# Shaping a minibinder against a Paracoccaceae tail assembly chaperone

The target was a tail assembly chaperone from Paracoccaceae, possibly a single domain of it.

Target sequence: MQLNDILADAQDQDRGRDFELVDPLTGKPCGITLRIAGPDSATQHRARLALTDELAEMSDHDGRVSAADAEKARLNNLARCVLGWHILEDGKPLPFNHANVLRLLKGGQWVQAQVDAFAADRAAFKGERA

Starting minibinder: SRLDEILSKFTDEYYRNLFAVVKMVVRAAEQNPGDIYLIMNVVTLSKLYLSVVEEKEDPENAEEKKLLIEALKEIIEEYERKLQ

Here is the predicted structure of the unmutated complex.
Amino acid sequence: MQLNDILADAQDQDRGRDFELVDPLTGKPCGITLRIAGPDSATQHRARLALTDELAEMSDHDGRVSAADAEKARLNNLARCVLGWHILEDGKPLPFNHANVLRLLKGGQWVQAQVDAFAADRAAFKGERA
Amino acid sequence: SRLDEILSKFTDEYYRNLFAVVKMVVRAAEQNPGDIYLIMNVVTLSKLYLSVVEEKEDPENAEEKKLLIEALKEIIEEYERKLQ
Repeated sequence: MQLNDILADAQDQDRGRDFELVDPLTGKPCGITLRIAGPDSATQHRARLALTDELAEMSDHDGRVSAADAEKARLNNLARCVLGWHILEDGKPLPFNHANVLRLLKGGQWVQAQVDAFAADRAAFKGERA
Repeated sequence: SRLDEILSKFTDEYYRNLFAVVKMVVRAAEQNPGDIYLIMNVVTLSKLYLSVVEEKEDPENAEEKKLLIEALKEIIEEYERKLQ
């Protein structure tokens, strides 16, 4: 393994992989696809830096963050891992932006769990780009 | 791996798809053992799937239903210990 292999892998992870959400009630892909940056991507690196800054801003004078603020910071961090999507609302394509990604993530724990797992799974980002 | 072996036993699309999601969530937690949220995701999602599957009447796939329930219970027990 050489340095250029490591750097090329990180660039590939920054282009992301498509992930389709599975509906837990039907066991089938639900038609929502997210493009997610990998764990070693520049995108996730910037997200971790933003998370550190956000937690510092939310901290009280004792350095503590409320459970609600910690959850908000975690969801913001997870949303920053999403590079794009295909999703409908009322039959129309939903614009890709941070506020709308947060709306999706807040829509259910099953959404958060799947996106969080995919974004953290290094094995999912090995091999050919989708 | 043990999860890949279990996944290969499912032929019904429903049970296979649910376990594939569980495998993905477990794999992420295994690769990041210090991330408490990934461990919590394993427990939360596995309990959700256990609840849904236990209520499902599926006599045609009774063996695969039983297999998934057993696998989910084992995974929940293992990962709850990690949250102590």

All structures and effects on binding described here were computed, not measured.

## The binder's helices and the target's Pro24 loop

Round 1 changed the binder's glutamate 70 to aspartate, in the fourth helix, where the glutamate had no stable contact with the target. The modelled interface was essentially unchanged, and the starting design remained the current lead. Asp70 made no stable contact either, so shortening an acidic side chain this far from the target probably mattered little.

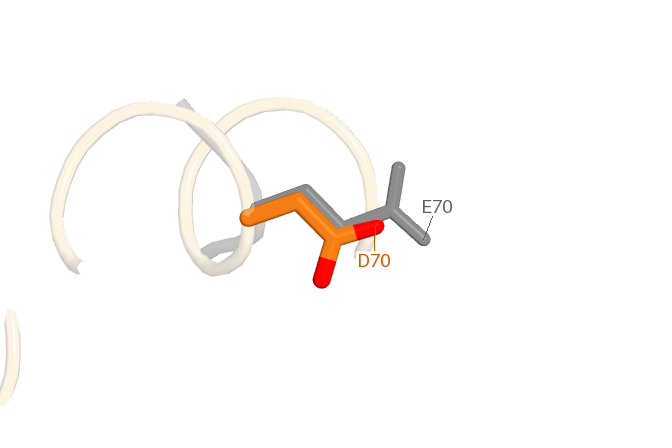
Glutamate 70 to aspartate, with no target residue near enough to draw; close-ups show old side chains in gray, new ones in orange and target residues in blue. Here and below, any dashes link polar atoms that lie close in one sampled model; a bond that most other predictions lack is treated as absent in the text.

Round 2 combined valine 21 to tyrosine, in the second helix, with leucine 45 to valine, in the third. Val21 had rested against the target's Val22 and Gln114, and Leu45 against its Trp110. The pair was expected to reduce affinity and was dropped. Tyr21 hydrogen-bonded to the Gln114 backbone but left Val22, while the shorter Val45 lost Trp110 and only grazed Ala113. Lost hydrophobic packing may have outweighed the new bond, though neither substitution was tested alone.

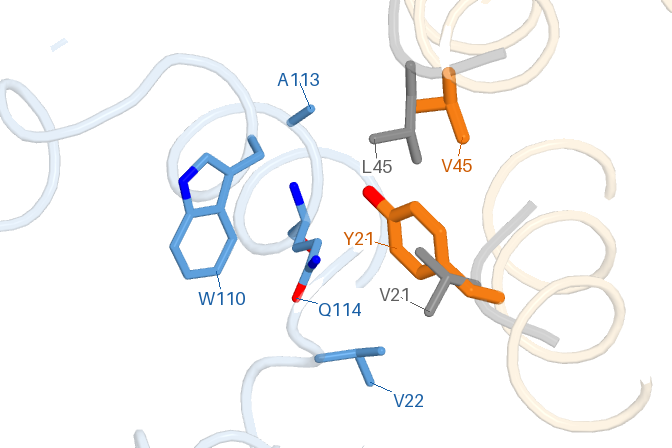
Valine 21 to tyrosine and leucine 45 to valine, with the target's Val22, Trp110, Ala113 and Gln114.

In round 3, asparagine 17 to tyrosine replaced a second-helix residue that hydrogen-bonded to the backbone of the target's Gly27. The modelled interface deteriorated, so the asparagine stayed. Tyr17 merely brushed Gly27, and the binder's Leu18 and Met24 lost contact with the target's Pro24 and Ala117, respectively. A small amide probably suited this exposed loop backbone better than a bulky ring.

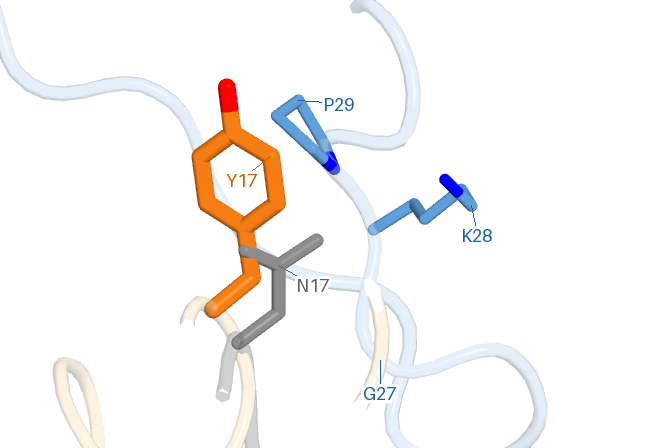
Asparagine 17 to tyrosine, beside the target's Gly27, Lys28 and Pro29.

## The third helix and its neighbors

Round 4 changed leucine 38 to tyrosine. The leucine had lain against the target's Asp116 and Ala120. Predicted affinity fell, and the substitution was discarded. Tyr38 kept only Ala120, and the binder's nearby Asn32 lost its hydrogen bonds to the target's Ala120 and Arg122. Despite contacts gained elsewhere, the ring may have been too large for this spot.

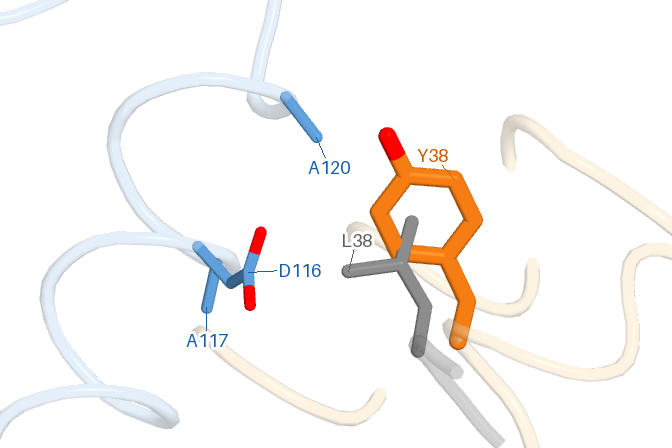
Leucine 38 to tyrosine, with the target's Asp116, Ala117 and Ala120.

Next door, round 5 changed tyrosine 37 to valine, where the ring had leaned on the target's Arg74. This was expected to enhance affinity, and the variant became the current lead. Val37 still touched Arg74, while the binder's Asn32 lost its bond to the target's Arg122. The contacts did not explain the gain.

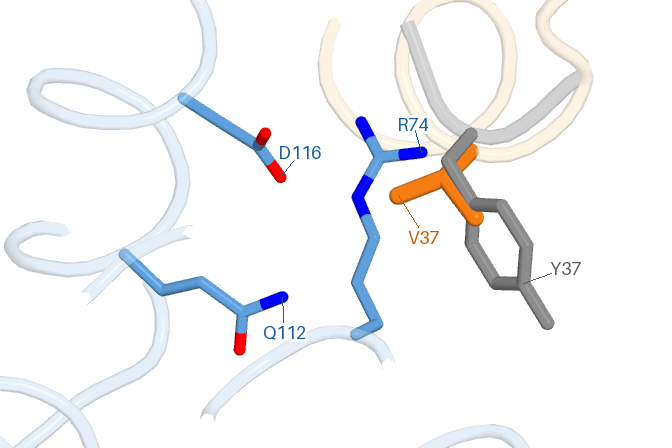
Tyrosine 37 to valine, with the target's Arg74, Gln112 and Asp116.

Round 6 paired tyrosine 49 to phenylalanine with glutamate 54 to lysine. Tyr49 had sat against the target's Pro24, whereas Glu54 had no lasting target contact. The modelled interface improved greatly, and both substitutions entered the current lead.

Phe49 stayed on Pro24, and Lys54 remained out of contact. Elsewhere, the binder's Tyr14 gained a hydrogen bond to the Pro24 backbone, Leu45 reached the target's Ala113, and Leu48 shifted from Pro24 to Trp110. Those same contacts had appeared in round 4, so they were unlikely to be the whole explanation. Removing a hydroxyl may have suited the nonpolar proline, but the charge reversal could also have contributed.

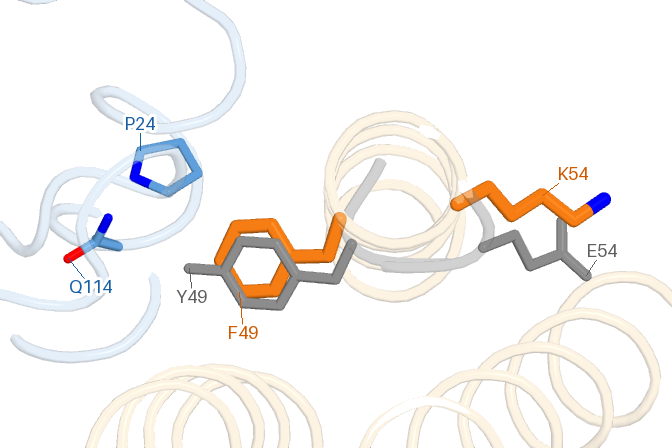
Tyrosine 49 to phenylalanine and glutamate 54 to lysine, with the target's Pro24 and Gln114.

Round 7 brought together alanine 28 to methionine, valine 37 to aspartate and leucine 38 to isoleucine. The old residues had touched the target's Ala117, Arg74, and Asp116 and Ala120, respectively. A large reduction in affinity was predicted, and none was kept. Met28 spread over Ala117, Ala120 and Asp121, Asp37 touched Arg74 without forming a salt bridge, and Ile38 scarcely reached Asp116. The binder's Arg27 and Gln31 lost their polar bonds to Asp121. Crowding by methionine was one plausible cause among the three substitutions.

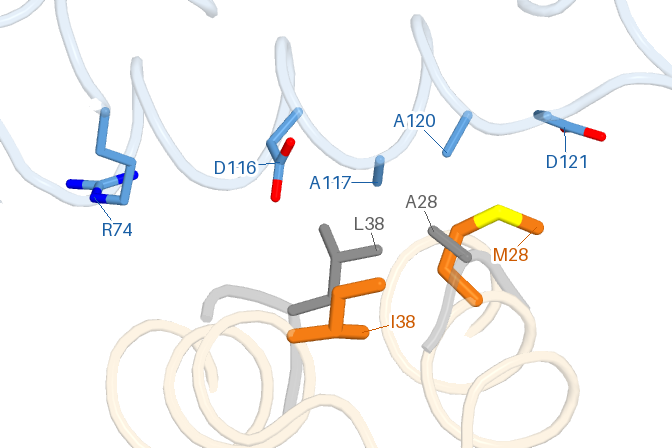
Alanine 28 to methionine and leucine 38 to isoleucine, with the target's Arg74, Asp116, Ala117, Ala120 and Asp121.

Round 8 introduced valine 21 to tyrosine, valine 37 to tyrosine and phenylalanine 49 to tyrosine. Val21 had contacted the target's Val22 and Gln114, Val37 its Arg74, and Phe49 its Pro24. The modelled interface deteriorated sharply, leaving the current lead in place. Tyr21 lost Gln114, Tyr37 only skimmed Arg74 and Asp116, and Tyr49 stayed on Pro24, whose backbone no longer bonded to the binder's Tyr14. The set undid two earlier substitutions and repeated one from round 2, so no single cause could be assigned.

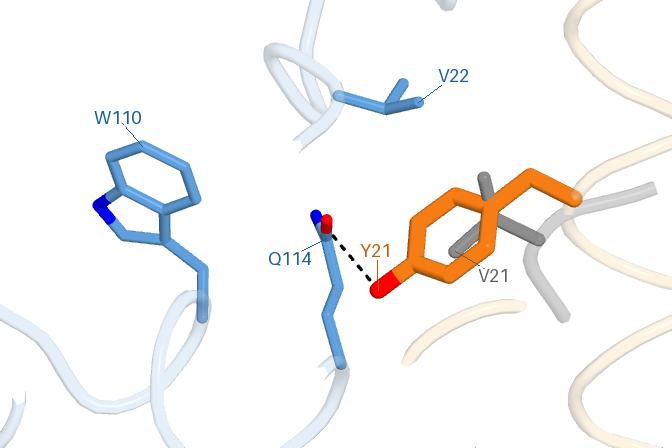
Valine 21 to tyrosine, with the target's Val22, Trp110 and Gln114.

Round 9 combined valine 37 to tyrosine, leucine 38 to glutamine and leucine 48 to isoleucine. Beforehand, Val37 had touched the target's Arg74, Leu38 its Asp116 and Ala120, and Leu48 its Trp110. The trio was expected to enhance affinity and was carried forward as the current lead.

Tyr37 again lay against Arg74, although the binder's Asp35 lost a salt bridge to that arginine. Gln38 kept Ala120 and hydrogen-bonded to Asp116, offering the carboxylate a partner that leucine could not. Ile48 spanned Pro24, Gln109 and Trp110. Since valine had earlier been favored over tyrosine at position 37, the gain plausibly came from position 38, position 48 or both.

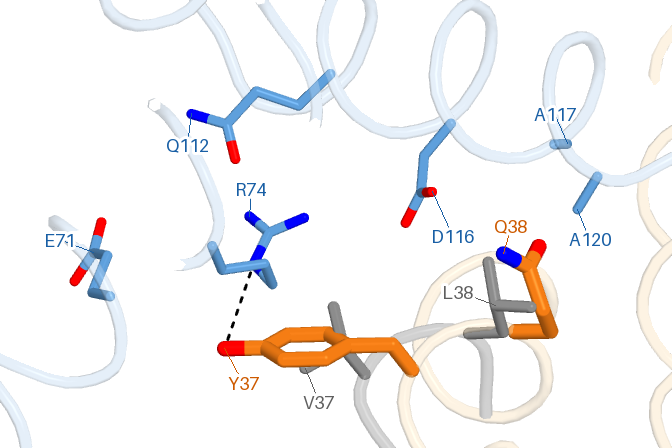
Leucine 38 to glutamine and valine 37 to tyrosine, with target residues including Arg74, Asp116 and Ala120.

## Around the target's Asp116

Round 10 made two substitutions, leucine 18 to glutamate and asparagine 41 to lysine. Leu18 had touched the target's Gly27, while Asn41 had rested on Ala113 and Asp116 and hydrogen-bonded to the latter. Predicted affinity dropped steeply, and the pair was set aside. Glu18 lay against Pro24 and Gly27, which offered no positive charge to balance it. Lys41 still touched both old partners but formed neither a hydrogen bond nor a salt bridge with Asp116. Either change could have been costly.

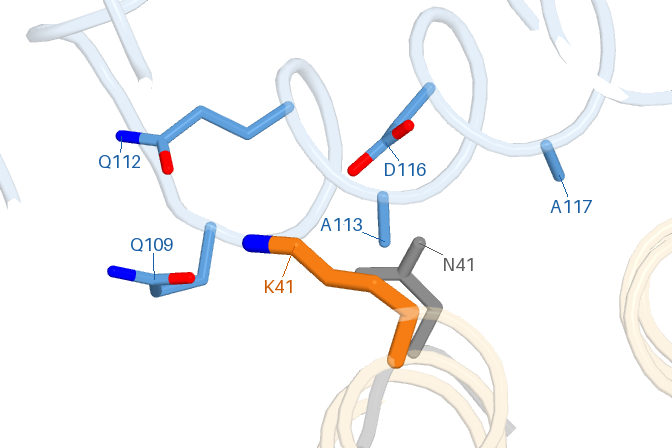
Asparagine 41 to lysine, with target residues including Ala113, Asp116 and Ala117.

Round 11 changed asparagine 41 to alanine alone, removing the amide that had bonded to the target's Asp116. The modelled interface deteriorated, and Asn41 was retained. Ala41 reached only Ala113. With no other substitution involved, this suggested that the asparagine's hold on Asp116 contributed to predicted affinity.

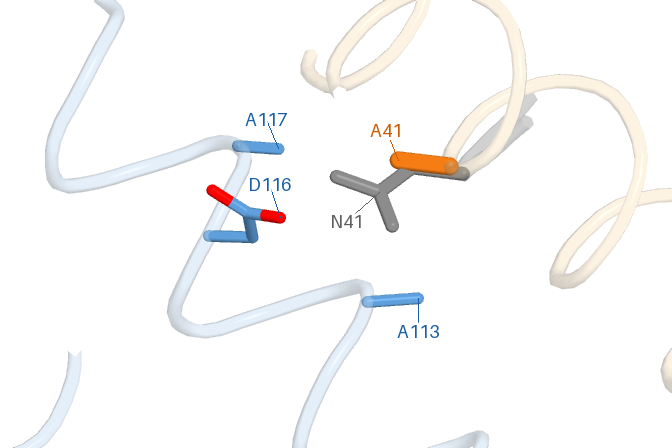
Asparagine 41 to alanine, with the target's Ala113, Asp116 and Ala117.

## The second helix, the adjoining loop and nearby sites

Round 12 combined methionine 24 to aspartate, asparagine 32 to phenylalanine and threonine 44 to serine. Met24 had nestled against the target's Phe19, Gln114 and Phe118. Asn32, in the binder's loop, had bonded to the Ala120 backbone, and Thr44 had touched Gln109. The set was expected to reduce affinity severely and was not adopted. Asp24 lost all three partners and hardly reached Ala117, Phe32 touched Ala120 without bonding, and Ser44 kept Gln109. Putting a short, charged side chain on an aromatic patch was a likely cost, though it was not isolated.

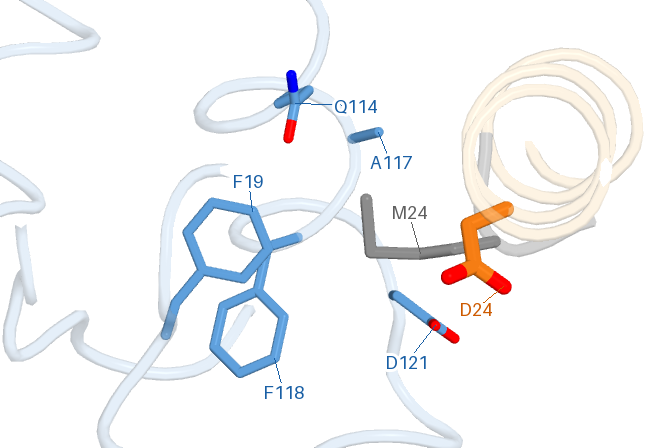
Methionine 24 to aspartate, with target residues including Phe19, Gln114, Ala117 and Phe118.

Round 13 changed glutamate 13 to glutamine, asparagine 17 to aspartate and arginine 27 to serine. Glu13 had grazed the target's Lys28, Asn17 had bonded to the Gly27 backbone, and Arg27 had leaned on Ala123. The modelled interface deteriorated markedly, so the current lead stood. Gln13 had no stable contact, and Asp17 and Ser27 only brushed Gly27 and Asp121, respectively. Aspartate lacks asparagine's hydrogen-bond donor, which may explain the lost backbone bond and part of the decline.

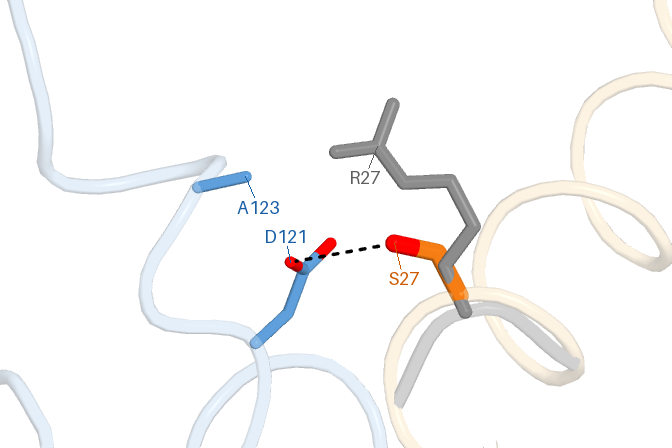
Arginine 27 to serine, with the target's Asp121 and Ala123.

Round 14 paired glutamine 31 to asparagine with asparagine 41 to phenylalanine. Gln31 had hydrogen-bonded to the target's Asp121 and to the backbones of Arg122 and Ala123, and Asn41 to Asp116. Lower affinity was predicted, and both were rejected. Asn31, one methylene shorter, made no stable contact. Phe41 covered Gln112, Ala113 and Asp116 but could not supply the hydrogen bond. The added packing apparently did not make up for the lost polar links.

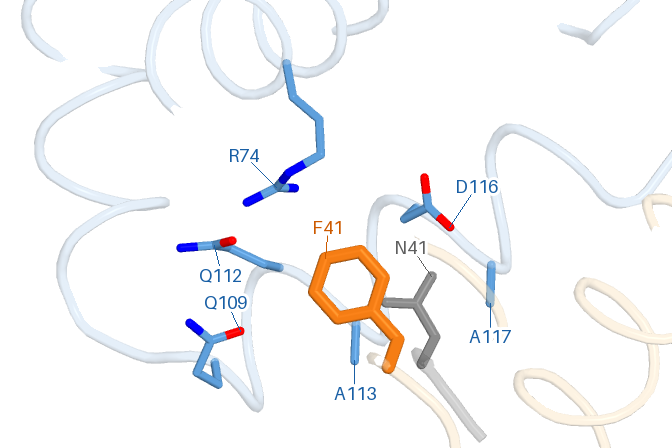
Asparagine 41 to phenylalanine, with target residues including Gln112, Ala113 and Asp116.

In round 15, asparagine 32 to arginine replaced the loop residue bonded to the backbone of the target's Ala120. This was expected to reduce affinity, and the asparagine stayed. Arg32 made only glancing contact with Ala120, suggesting that the short amide was better placed to meet that backbone.

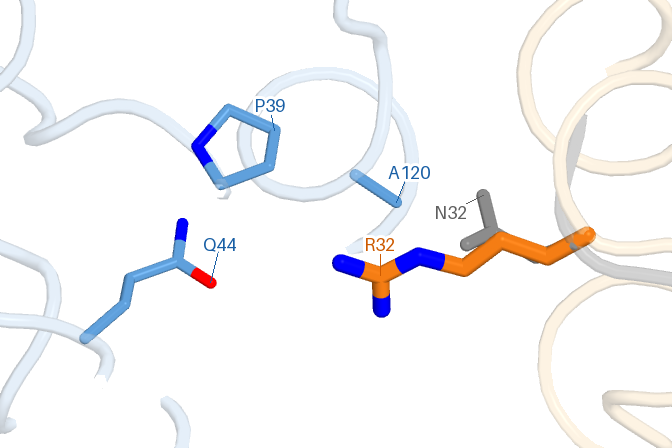
Asparagine 32 to arginine, with the target's Pro39, Gln44 and Ala120.

Round 16 combined arginine 27 to alanine with tyrosine 37 to glutamine. The old side chains had rested on the target's Ala123 and Arg74, respectively. Predicted affinity was about the same, and the current lead was kept. Ala27 made no stable contact, while Gln37 still touched Arg74. Unless the effects canceled, both positions were tolerant, which pointed away from the loss of Arg27 as the main cause in round 13.

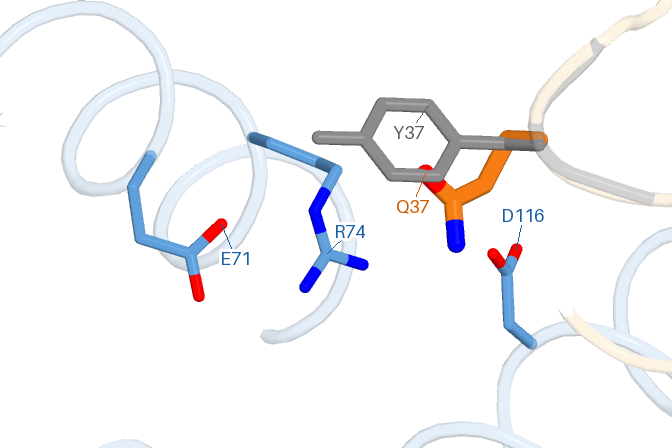
Tyrosine 37 to glutamine, with the target's Glu71, Arg74 and Asp116.

## What the target wants from a binder

The best design came from round 9, with a confidently modelled interface and predicted affinity far above the start. It carried leucine 38 to glutamine, leucine 48 to isoleucine, tyrosine 49 to phenylalanine and glutamate 54 to lysine, with position 37 back at tyrosine.

Final sequence: SRLDEILSKFTDEYYRNLFAVVKMVVRAAEQNPGDIYQIMNVVTLSKIFLSVVKEKEDPENAEEKKLLIEALKEIIEEYERKLQ

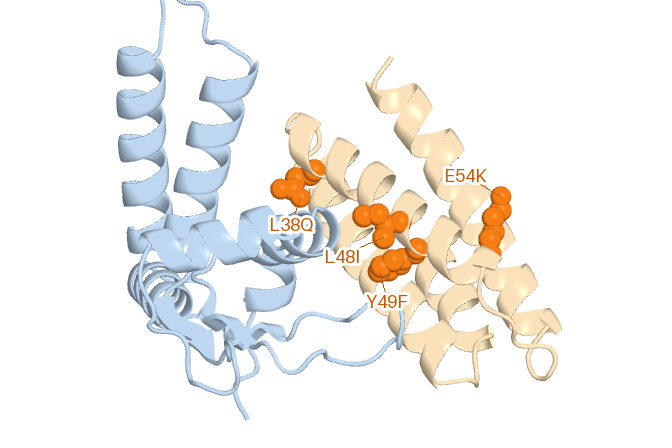
The whole final complex, with the target in pale blue, the binder in pale orange and side chains that differ from the start as orange spheres.

The predictions favored nonpolar binder side chains over the target's hydrophobic surface: Val21 on Val22, Met24 on Phe19 and Phe118, Leu45 and Ile48 on Trp110, and Phe49 on Pro24. They also favored a small Ala28 against the target's Ala117 and Ala120. Support for these choices came from grouped substitutions.

At polar sites, the predictions favored neutral amides of suitable length on the binder: Asn17 for the target's Gly27 backbone, Gln31 for Asp121 and the adjoining backbone, Asn32 for the Ala120 backbone, and Gln38 and Asn41 for Asp116. The three asparagines had the clearest support, each having been replaced alone. Binder positions 27, 37 and 70 appeared more flexible.

The predictions argued against tyrosine at binder positions 17 and 38, arginine at 32 and alanine at 41. Less directly, they disfavored tyrosine at 21, acidic residues at 17, 18 and 24, lysine or phenylalanine at 41, and shorter side chains at 31 and 45.